Substitutions at the interface of a nanobody designed against thioredoxin

The nanobody covers the surface of thioredoxin around the tryptophan, first cysteine and proline of the active-site motif. This surface continues across neighbouring loops with exposed backbone to a strand on one side and an acidic patch at the start of a helix on the other.

Target sequence: MAIDKVSDQSFDQDVLKSGSPVVVDFWAEWCGPCRMVAPILDEVSEELGDKLKIVKLNVDENPETASKYGIMSIPTLLLFKDGKIASRQVGAAPKAKLVQWINTSI

Starting nanobody sequence: EVQLVESGGGVVQPGGSLRLSCAASGFTGSDPASYWYRQAAGIERELIAAIFVSGKTYYVDSVKGRFTISRDNSENTMYLQMNSLRAEDTGLYYCARFGYIETEDITGVELIWGQGTLVTVSS

Here is the predicted structure of the unmutated complex.
């Protein structure tokens, strides 16, 4: 499953009103650790399948959402369930840690 | 080592203007995406303006048409021109930009903030 982009304009529909849990990857092009975690998130998405949706939001292009959720460092992953933040993972992490974090939070 | 220093705040009458400056020093590499936030009493900091890597700008609705963000990369300085100020613009104004933390175990980057400059709009 490809990781789709979301924006300040699409966030409500694609994340908050999603019927599945959604992990949002807050990132930017210039962020080295963000680029390192991207392929790991592809693997996590493949492993977890239909249990959740993973999307990404570029904070340089979408400052309103980043500000609303208090994103003070990147990468930051927010897990949304039923339109609310269920958990937060700050910083890049190995695949095993991310899968464990998601499984304990969904 | 990395520093952002805001200046230009003060007391002004409604309808007046102020120009805020944000001088950056100690940053490695060119990372031109920069932000202005404001914090009114009892409220969390809110983003009010941004200037992106491309030079494109963003403003929240409450300041559109009144505030202009700009930057001068040769002086490593960002500005916020505030016109037609209102009482609700009163608050502490912060500039911010992302910067790398110098550690052996870099896992991310974080927003670097200035100390803030106070803007008071009162009749």
């Amino acid at each position: 499953m490809a990781i789709d982009k979301v924006s300040d304009q699409s966030f409500d529909q694609d994340v908050l009103k999603s019927g599945s849990p959604v992990v949002v990857d807050f990132w930017a092009e210039w962020c080295g650790p963000c680029r390192m975690v991207a392929p790991i998130l592809d693997e996590v998405s493949e492993e977890l399948g239909d249990k959740l949706k993973i999307v990404k939001l570029n904070v340089d292009e979408n400052p309103e959402t980043a500000s609303k959720y208090g994103i003070m460092s990147i990468p930051t992953l927010l897990l949304f369930k039923d339109g609310k933040i269920a958990s937060r993972q700050v910083g890049a992490a190995p695949k095993a840690k991310l899968v464990q974090w998601i499984n304990t939070s969904i | 080592e990395v520093q952002l220093v805001e200046s230009g705040g003060g007391v002004v009458q409604p309808g007046g203007s102020l120009r805020l400056s944000c001088a950056a020093s100690g940053f490695t590499g060119s990372d031109p995406a920069s932000y202005w936030y404001r914090q009114a009493a009892g409220i969390e900091r809110e983003l009010i303006a941004a200037i992106f890597v491309s030079g494109k700008t963003y403003y929240v609705d409450s300041v559109k048409g009144r505030f202009t963000i700009s930057r001068d990369n040769s002086e490593n300085t960002m500005y916020l021109q505030m016109n037609s100020l209102r009482a609700e613009d009163t608050g502490l104004y912060y500039c911010a930009r992302f910067g790398y933390i110098e550690t052996e175990d870099i896992t991310g980057v974080e927003l670097i903030w200035g100390q803030g400059t106070l803007v008071t709009v009162s009749s």

All structures and effects on binding described here are computed predictions, not measurements. Residues are numbered sequentially along each chain, without an antibody numbering scheme. Each variant is built on and compared with the parent, meaning the best design up to that point.

1. A50L/T107D is predicted to destabilize the complex. In the parent, A50 in CDR2 rests against target P63, and the backbone of T107 in CDR3 hydrogen-bonds to that of target A92. The variant cannot be placed reliably, so its contacts are unknown. Leucine may crowd the proline, or aspartate may bring charge into a largely nonpolar area. The starting design remains the parent.

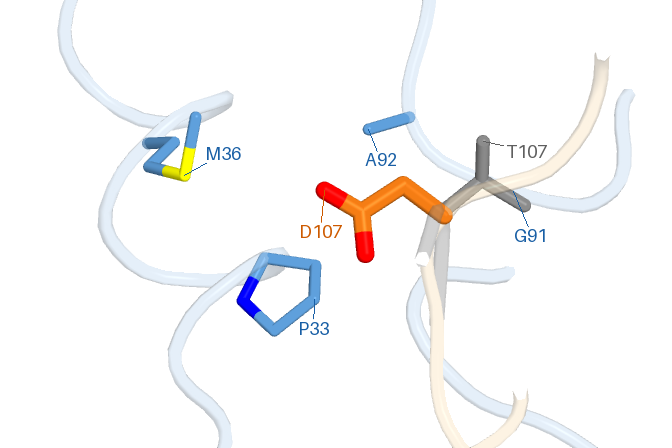
Binder substitution T107D, with the old side chain in gray, the new one in orange, and target P33, M36, G91 and A92 in blue. Each close-up shows one of several predicted models, with close polar atoms joined by dashes; the text counts only contacts that most of the models share.

2. For F52H/F98K, the predicted effect is negative. Binder F52 lies against target D60, E61 and P63, while F98 in CDR3 contacts target W30, V59, S73 and I74. No dependable binding geometry emerges for the variant. A charged lysine plausibly suits the mostly hydrophobic surroundings of F98 poorly, although the histidine may contribute. Neither substitution is kept.

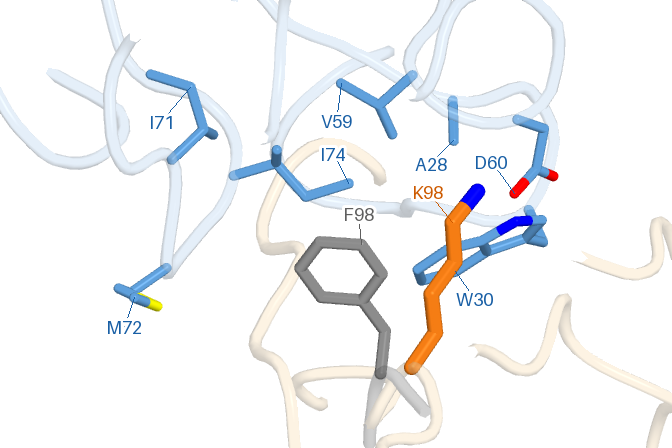
F98K laid onto the parent's pose, with target residues including W30, V59, D60 and I74.

3. F98L/G108L is a poorer predicted binder and is set aside. Leucine keeps binder position 98 hydrophobic but removes the aromatic ring beside target W30. The other substitution adds bulk where binder G108 only grazes target P33, I74 and P75. With the variant's position on the target uncertain, either could be responsible.

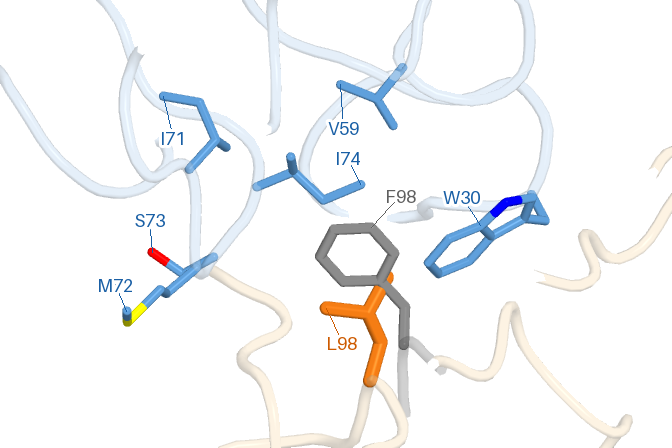
F98L among target W30, V59, S73 and I74.

4. V53W/F98V is predicted to be harmful. Binder V53, at the fringe of target W30 and D60, becomes much larger, while F98 shrinks to a short branched side chain. The model finds no convincing placement, and the parent stands. Replacement of F98 is common to variants 2 to 4, which suggests that its ring matters, although each also carries another substitution.

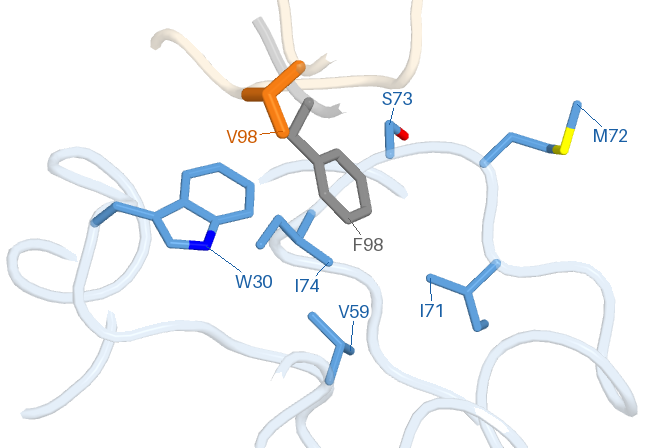
F98V with target W30, V59, S73 and I74.

5. F52R/T107M is predicted to be harmless, ranking about level with the parent. Binder R52 still lies along target D60 and E61, now hydrogen-bonding to their backbone and forming a salt bridge with E61, but it lacks the phenylalanine's contact with P63. Binder M107 retains the backbone bond to target A92 and adds packing against M36 and A92. The new contacts bring no net gain, perhaps because long, flexible side chains are costly to hold in place. The pair is not carried forward.

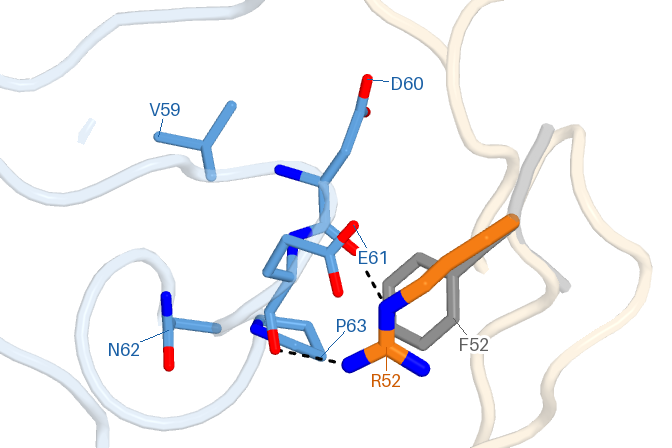
F52R beside target D60, E61 and P63.

6. F52Y/E110K has a negative predicted effect. It adds a hydroxyl to the binder ring facing target D60, E61 and P63, and reverses the charge of binder E110, which touches target S73 in the parent. The modelled complex is too uncertain to show which change is at fault, and both are dropped.

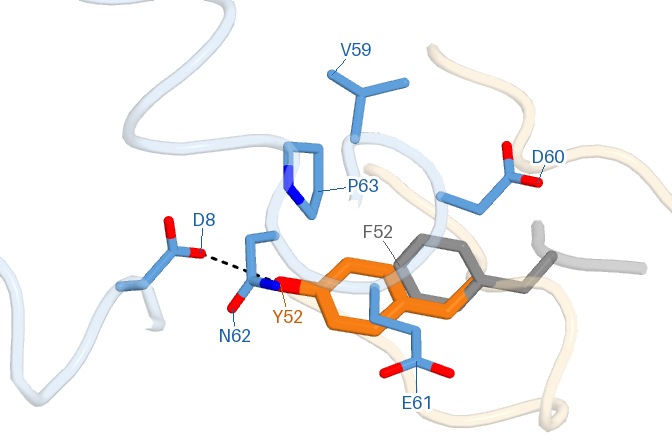
F52Y near target D8, D60, E61 and P63.

7. P32G/V109Y is predicted to stabilize the complex greatly. Like the valine before it, Y109 in CDR3 sits against target W30 and C31 and shares a backbone hydrogen bond with target I74. In CDR1, P32 has no consistent target contact, and the glycine replacing it only brushes W30. Elsewhere, binder V53 now packs against target W30 and binder T107 against target P33, while F98 loses contact with target V59. The tyrosine may cover the active-site surface more fully, and glycine may let CDR1 relax, but their contributions cannot be separated. This variant becomes the parent.

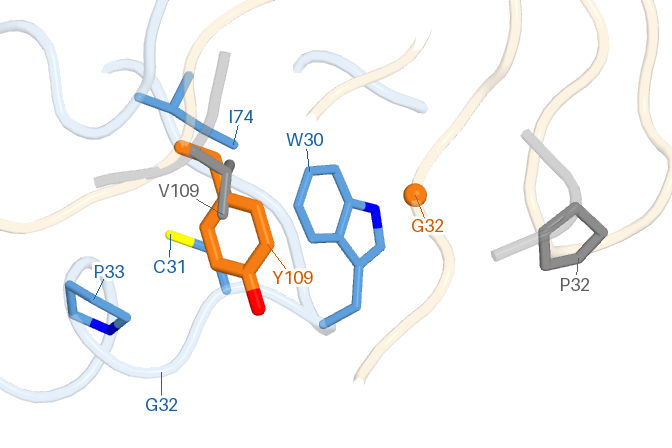
Binder V109Y and P32G with target W30, C31, G32, P33 and I74.

8. F98V/Y109W is a far poorer predicted binder. Both substituted residues contact target W30 in the parent, with F98 also reaching S73 and Y109 reaching C31. The variant has no reliable pose. Shrinking one side chain while enlarging the other probably spoils the fit around the target tryptophan, and the parent is retained.

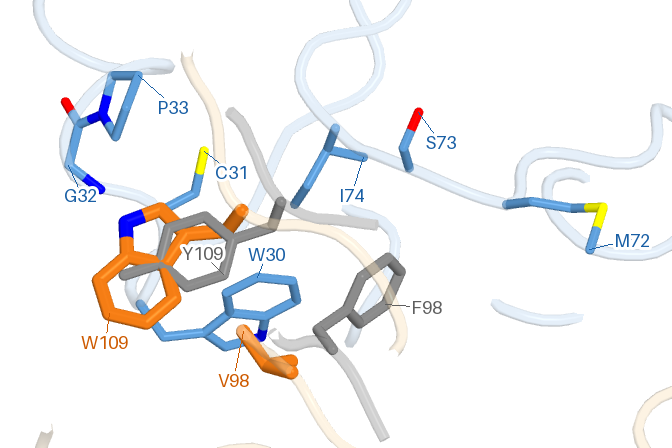
Y109W and F98V around target W30, C31, S73 and I74.

9. With A33S/I106M, the predicted effect is positive. Binder A33 makes only glancing contact with target W30 and D60, whereas serine hydrogen-bonds to both. In CDR3, I106 scarcely reaches target V90 and G91, whereas methionine packs against them. A small hydroxyl appears to suit the polar groups at the first site, and a longer, unbranched side chain the reach to the second. Either or both may account for the gain, and both pass into the new parent.

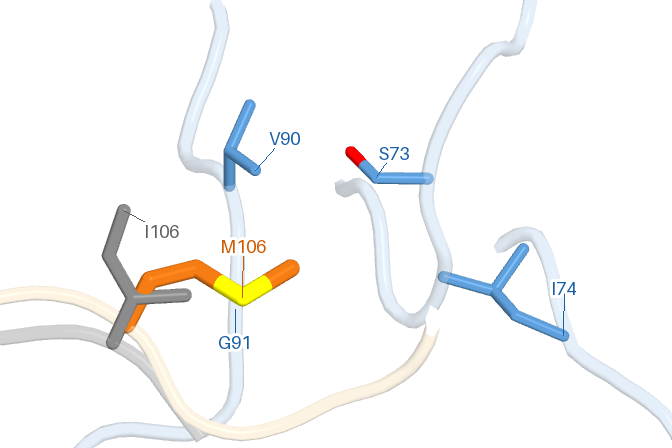
I106M beside target S73, I74, V90 and G91.

10. V53P/Y58I is predicted to destabilize the complex severely. Proline preserves the contact of binder position 53 with target W30. By contrast, Y58 in CDR2 lies across target P63 and E64, and isoleucine gives up both for a marginal contact with D60. Binder F52 also loses target P63 and binder W113 loses target M72, although S33 gains packing against W30. The contacts point to loss of the ring at position 58 as the likelier cause. The variant is discarded.

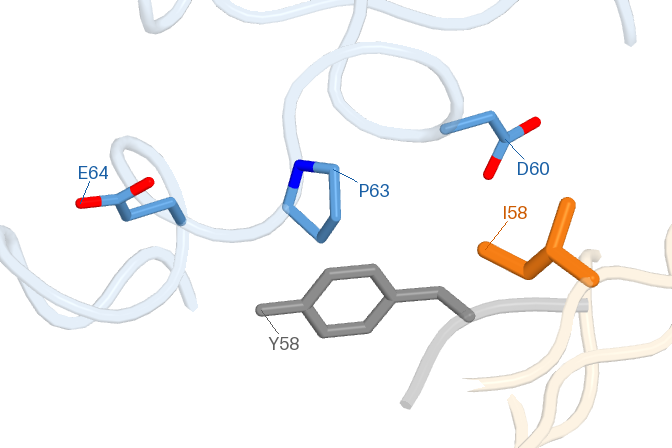
Y58I with target D60, P63 and E64.

11. For V53P/M106Y, the predicted effect is neutral. Binder P53 still meets target W30, and Y106 covers target V90 and G91 as methionine does, suggesting that position 106 accepts different side chains of sufficient reach. The tolerance of proline here also supports Y58I as the main liability in variant 10. The parent is unchanged.

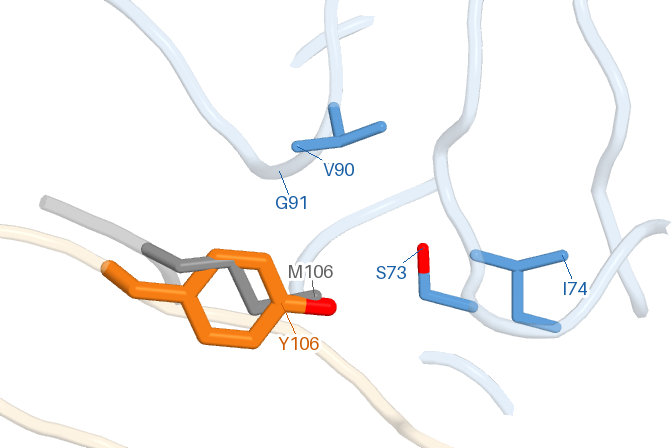
M106Y near target S73, I74, V90 and G91.

12. Y58H/G108L is neither a better nor a poorer predicted binder. Binder H58 keeps the packing against target P63 and E64 and hydrogen-bonds to E64, so a smaller flat ring seems adequate. Binder L108 gains contact with target S73 and framework L47 with target P63, but the backbone bond from T107 to target A92 is lost. These changes may offset one another, and neither substitution is adopted.

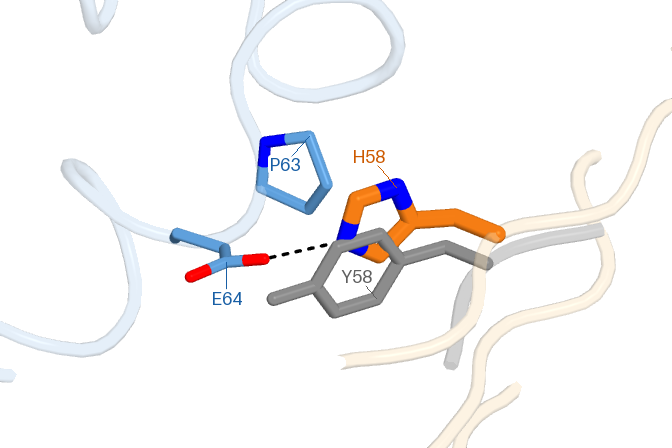
Y58H alongside target P63 and E64.

13. S33V/T107S is predicted to be very harmful. Valine at binder position 33 has no hydroxyl, and the hydrogen bonds to target W30 and D60 give way to faint contact. Binder S107 holds the backbone bond to target A92 but, lacking threonine's methyl group, no longer packs against target P33. Both losses plausibly contribute, and the parent keeps S33 and T107.

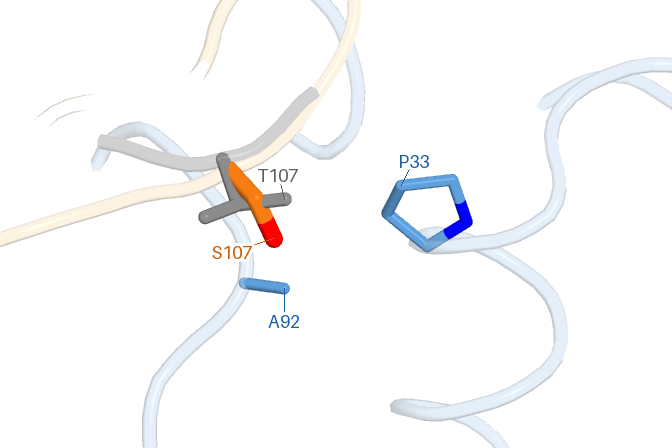
T107S with target P33 and A92.

14. V53I/Y109W has a strongly negative predicted effect. The substituted residues keep their contacts: I53 with target W30, and W109 with target W30, C31 and the I74 backbone. However, binder S33 loses its hydrogen bond to W30. Larger neighbours may displace the target tryptophan relative to CDR1, but the contacts only partly explain so large a drop. Neither change is retained.

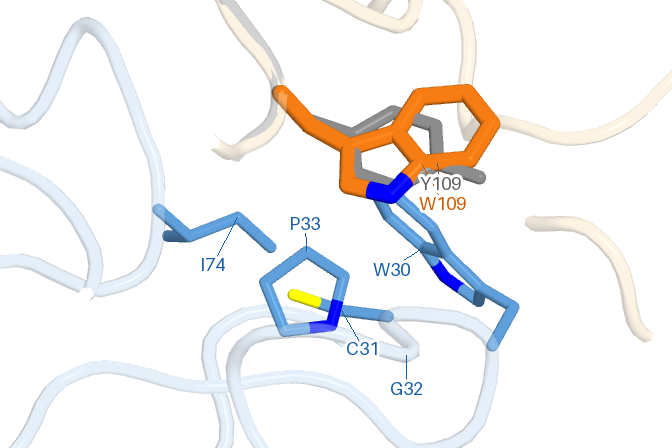
Y109W beside target W30, C31, P33 and I74.

15. Y35F/G108E is a much poorer predicted binder and is not kept. Binder Y35 hydrogen-bonds to target D60 in the starting design but only skirts it in the current parent, and phenylalanine makes no persistent contact. Binder E108 reaches target S73, as leucine does in variant 12, so bulk alone is an unlikely explanation. Partial burial of the carboxylate or loss of the tyrosine hydroxyl could be costly, though these modest contact changes do not settle the cause.

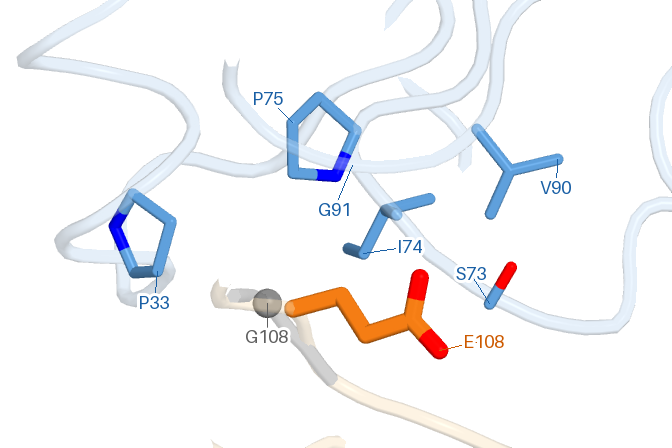
G108E among target P33, S73, I74 and P75.

16. V53P/T107I is predicted to leave the stability of the complex about the same. Binder P53 maintains contact with target W30, and I107 preserves both the packing against target P33 and the backbone bond to A92. Isoleucine shares threonine's branched shape, which suggests that the hydroxyl at this position is dispensable. The parent stays in place.

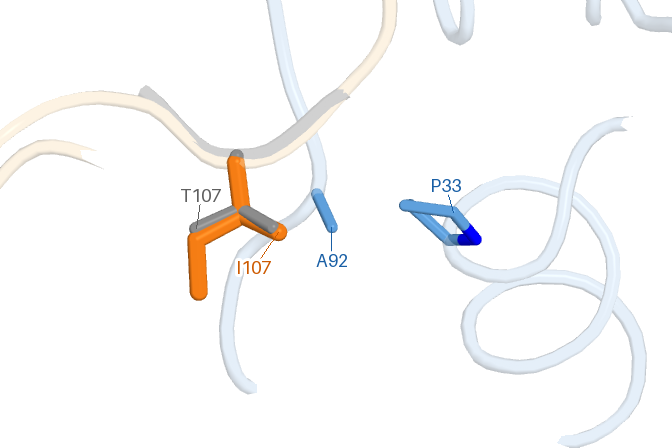
T107I next to target P33 and A92.

The best design overall is variant 9, which carries P32G/A33S/I106M/V109Y and is a far better predicted binder than the starting nanobody. Its interface is modelled with confidence.

Final nanobody sequence: EVQLVESGGGVVQPGGSLRLSCAASGFTGSDGSSYWYRQAAGIERELIAAIFVSGKTYYVDSVKGRFTISRDNSENTMYLQMNSLRAEDTGLYYCARFGYIETEDMTGYELIWGQGTLVTVSS

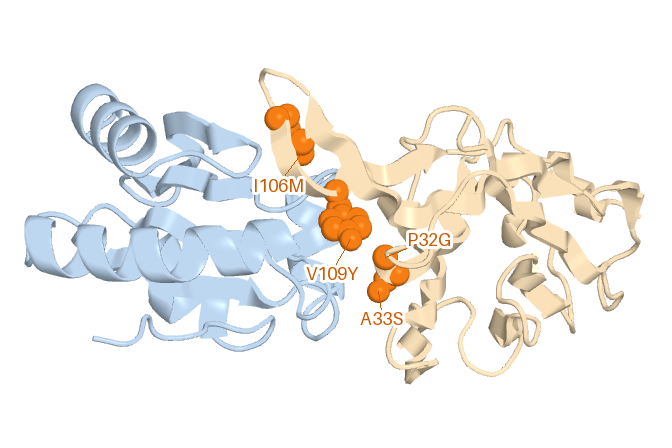
The final complex, with thioredoxin in pale blue, the nanobody in pale orange and the side chains that differ from the start as orange spheres.

The predictions favor a binder that surrounds target W30 with closely fitted side chains: phenylalanine at 98, tyrosine at 109, a compact valine or proline at 53, and a serine at 33 that hydrogen-bonds to both W30 and D60. Glycine at binder position 32 accompanies Y109 in the largest gain. CDR3 also binds through its backbone, with residues 107, 109 and 111 paired to target A92, I74 and M72, respectively.

Around this core, the favored designs have a flat ring, tyrosine or histidine, at binder position 58 against target P63 and E64, and methionine or tyrosine at 106 to reach target V90 and G91. Threonine or isoleucine at 107 supplies nonpolar contact with target P33, and methionine is tolerated there in the starting background. Arginine at 52 and leucine at 108 appear acceptable but bring no evident advantage.

The predictions argue against replacing F98, enlarging Y109 to tryptophan, or removing the ring at 58 or the hydroxyl at 33. Variants with acidic residues at 107 or 108, or with A50L, T107S, Y35F or F52Y/E110K, also fare worse. Because every variant changes a pair of residues, these preferences for individual positions remain inferences.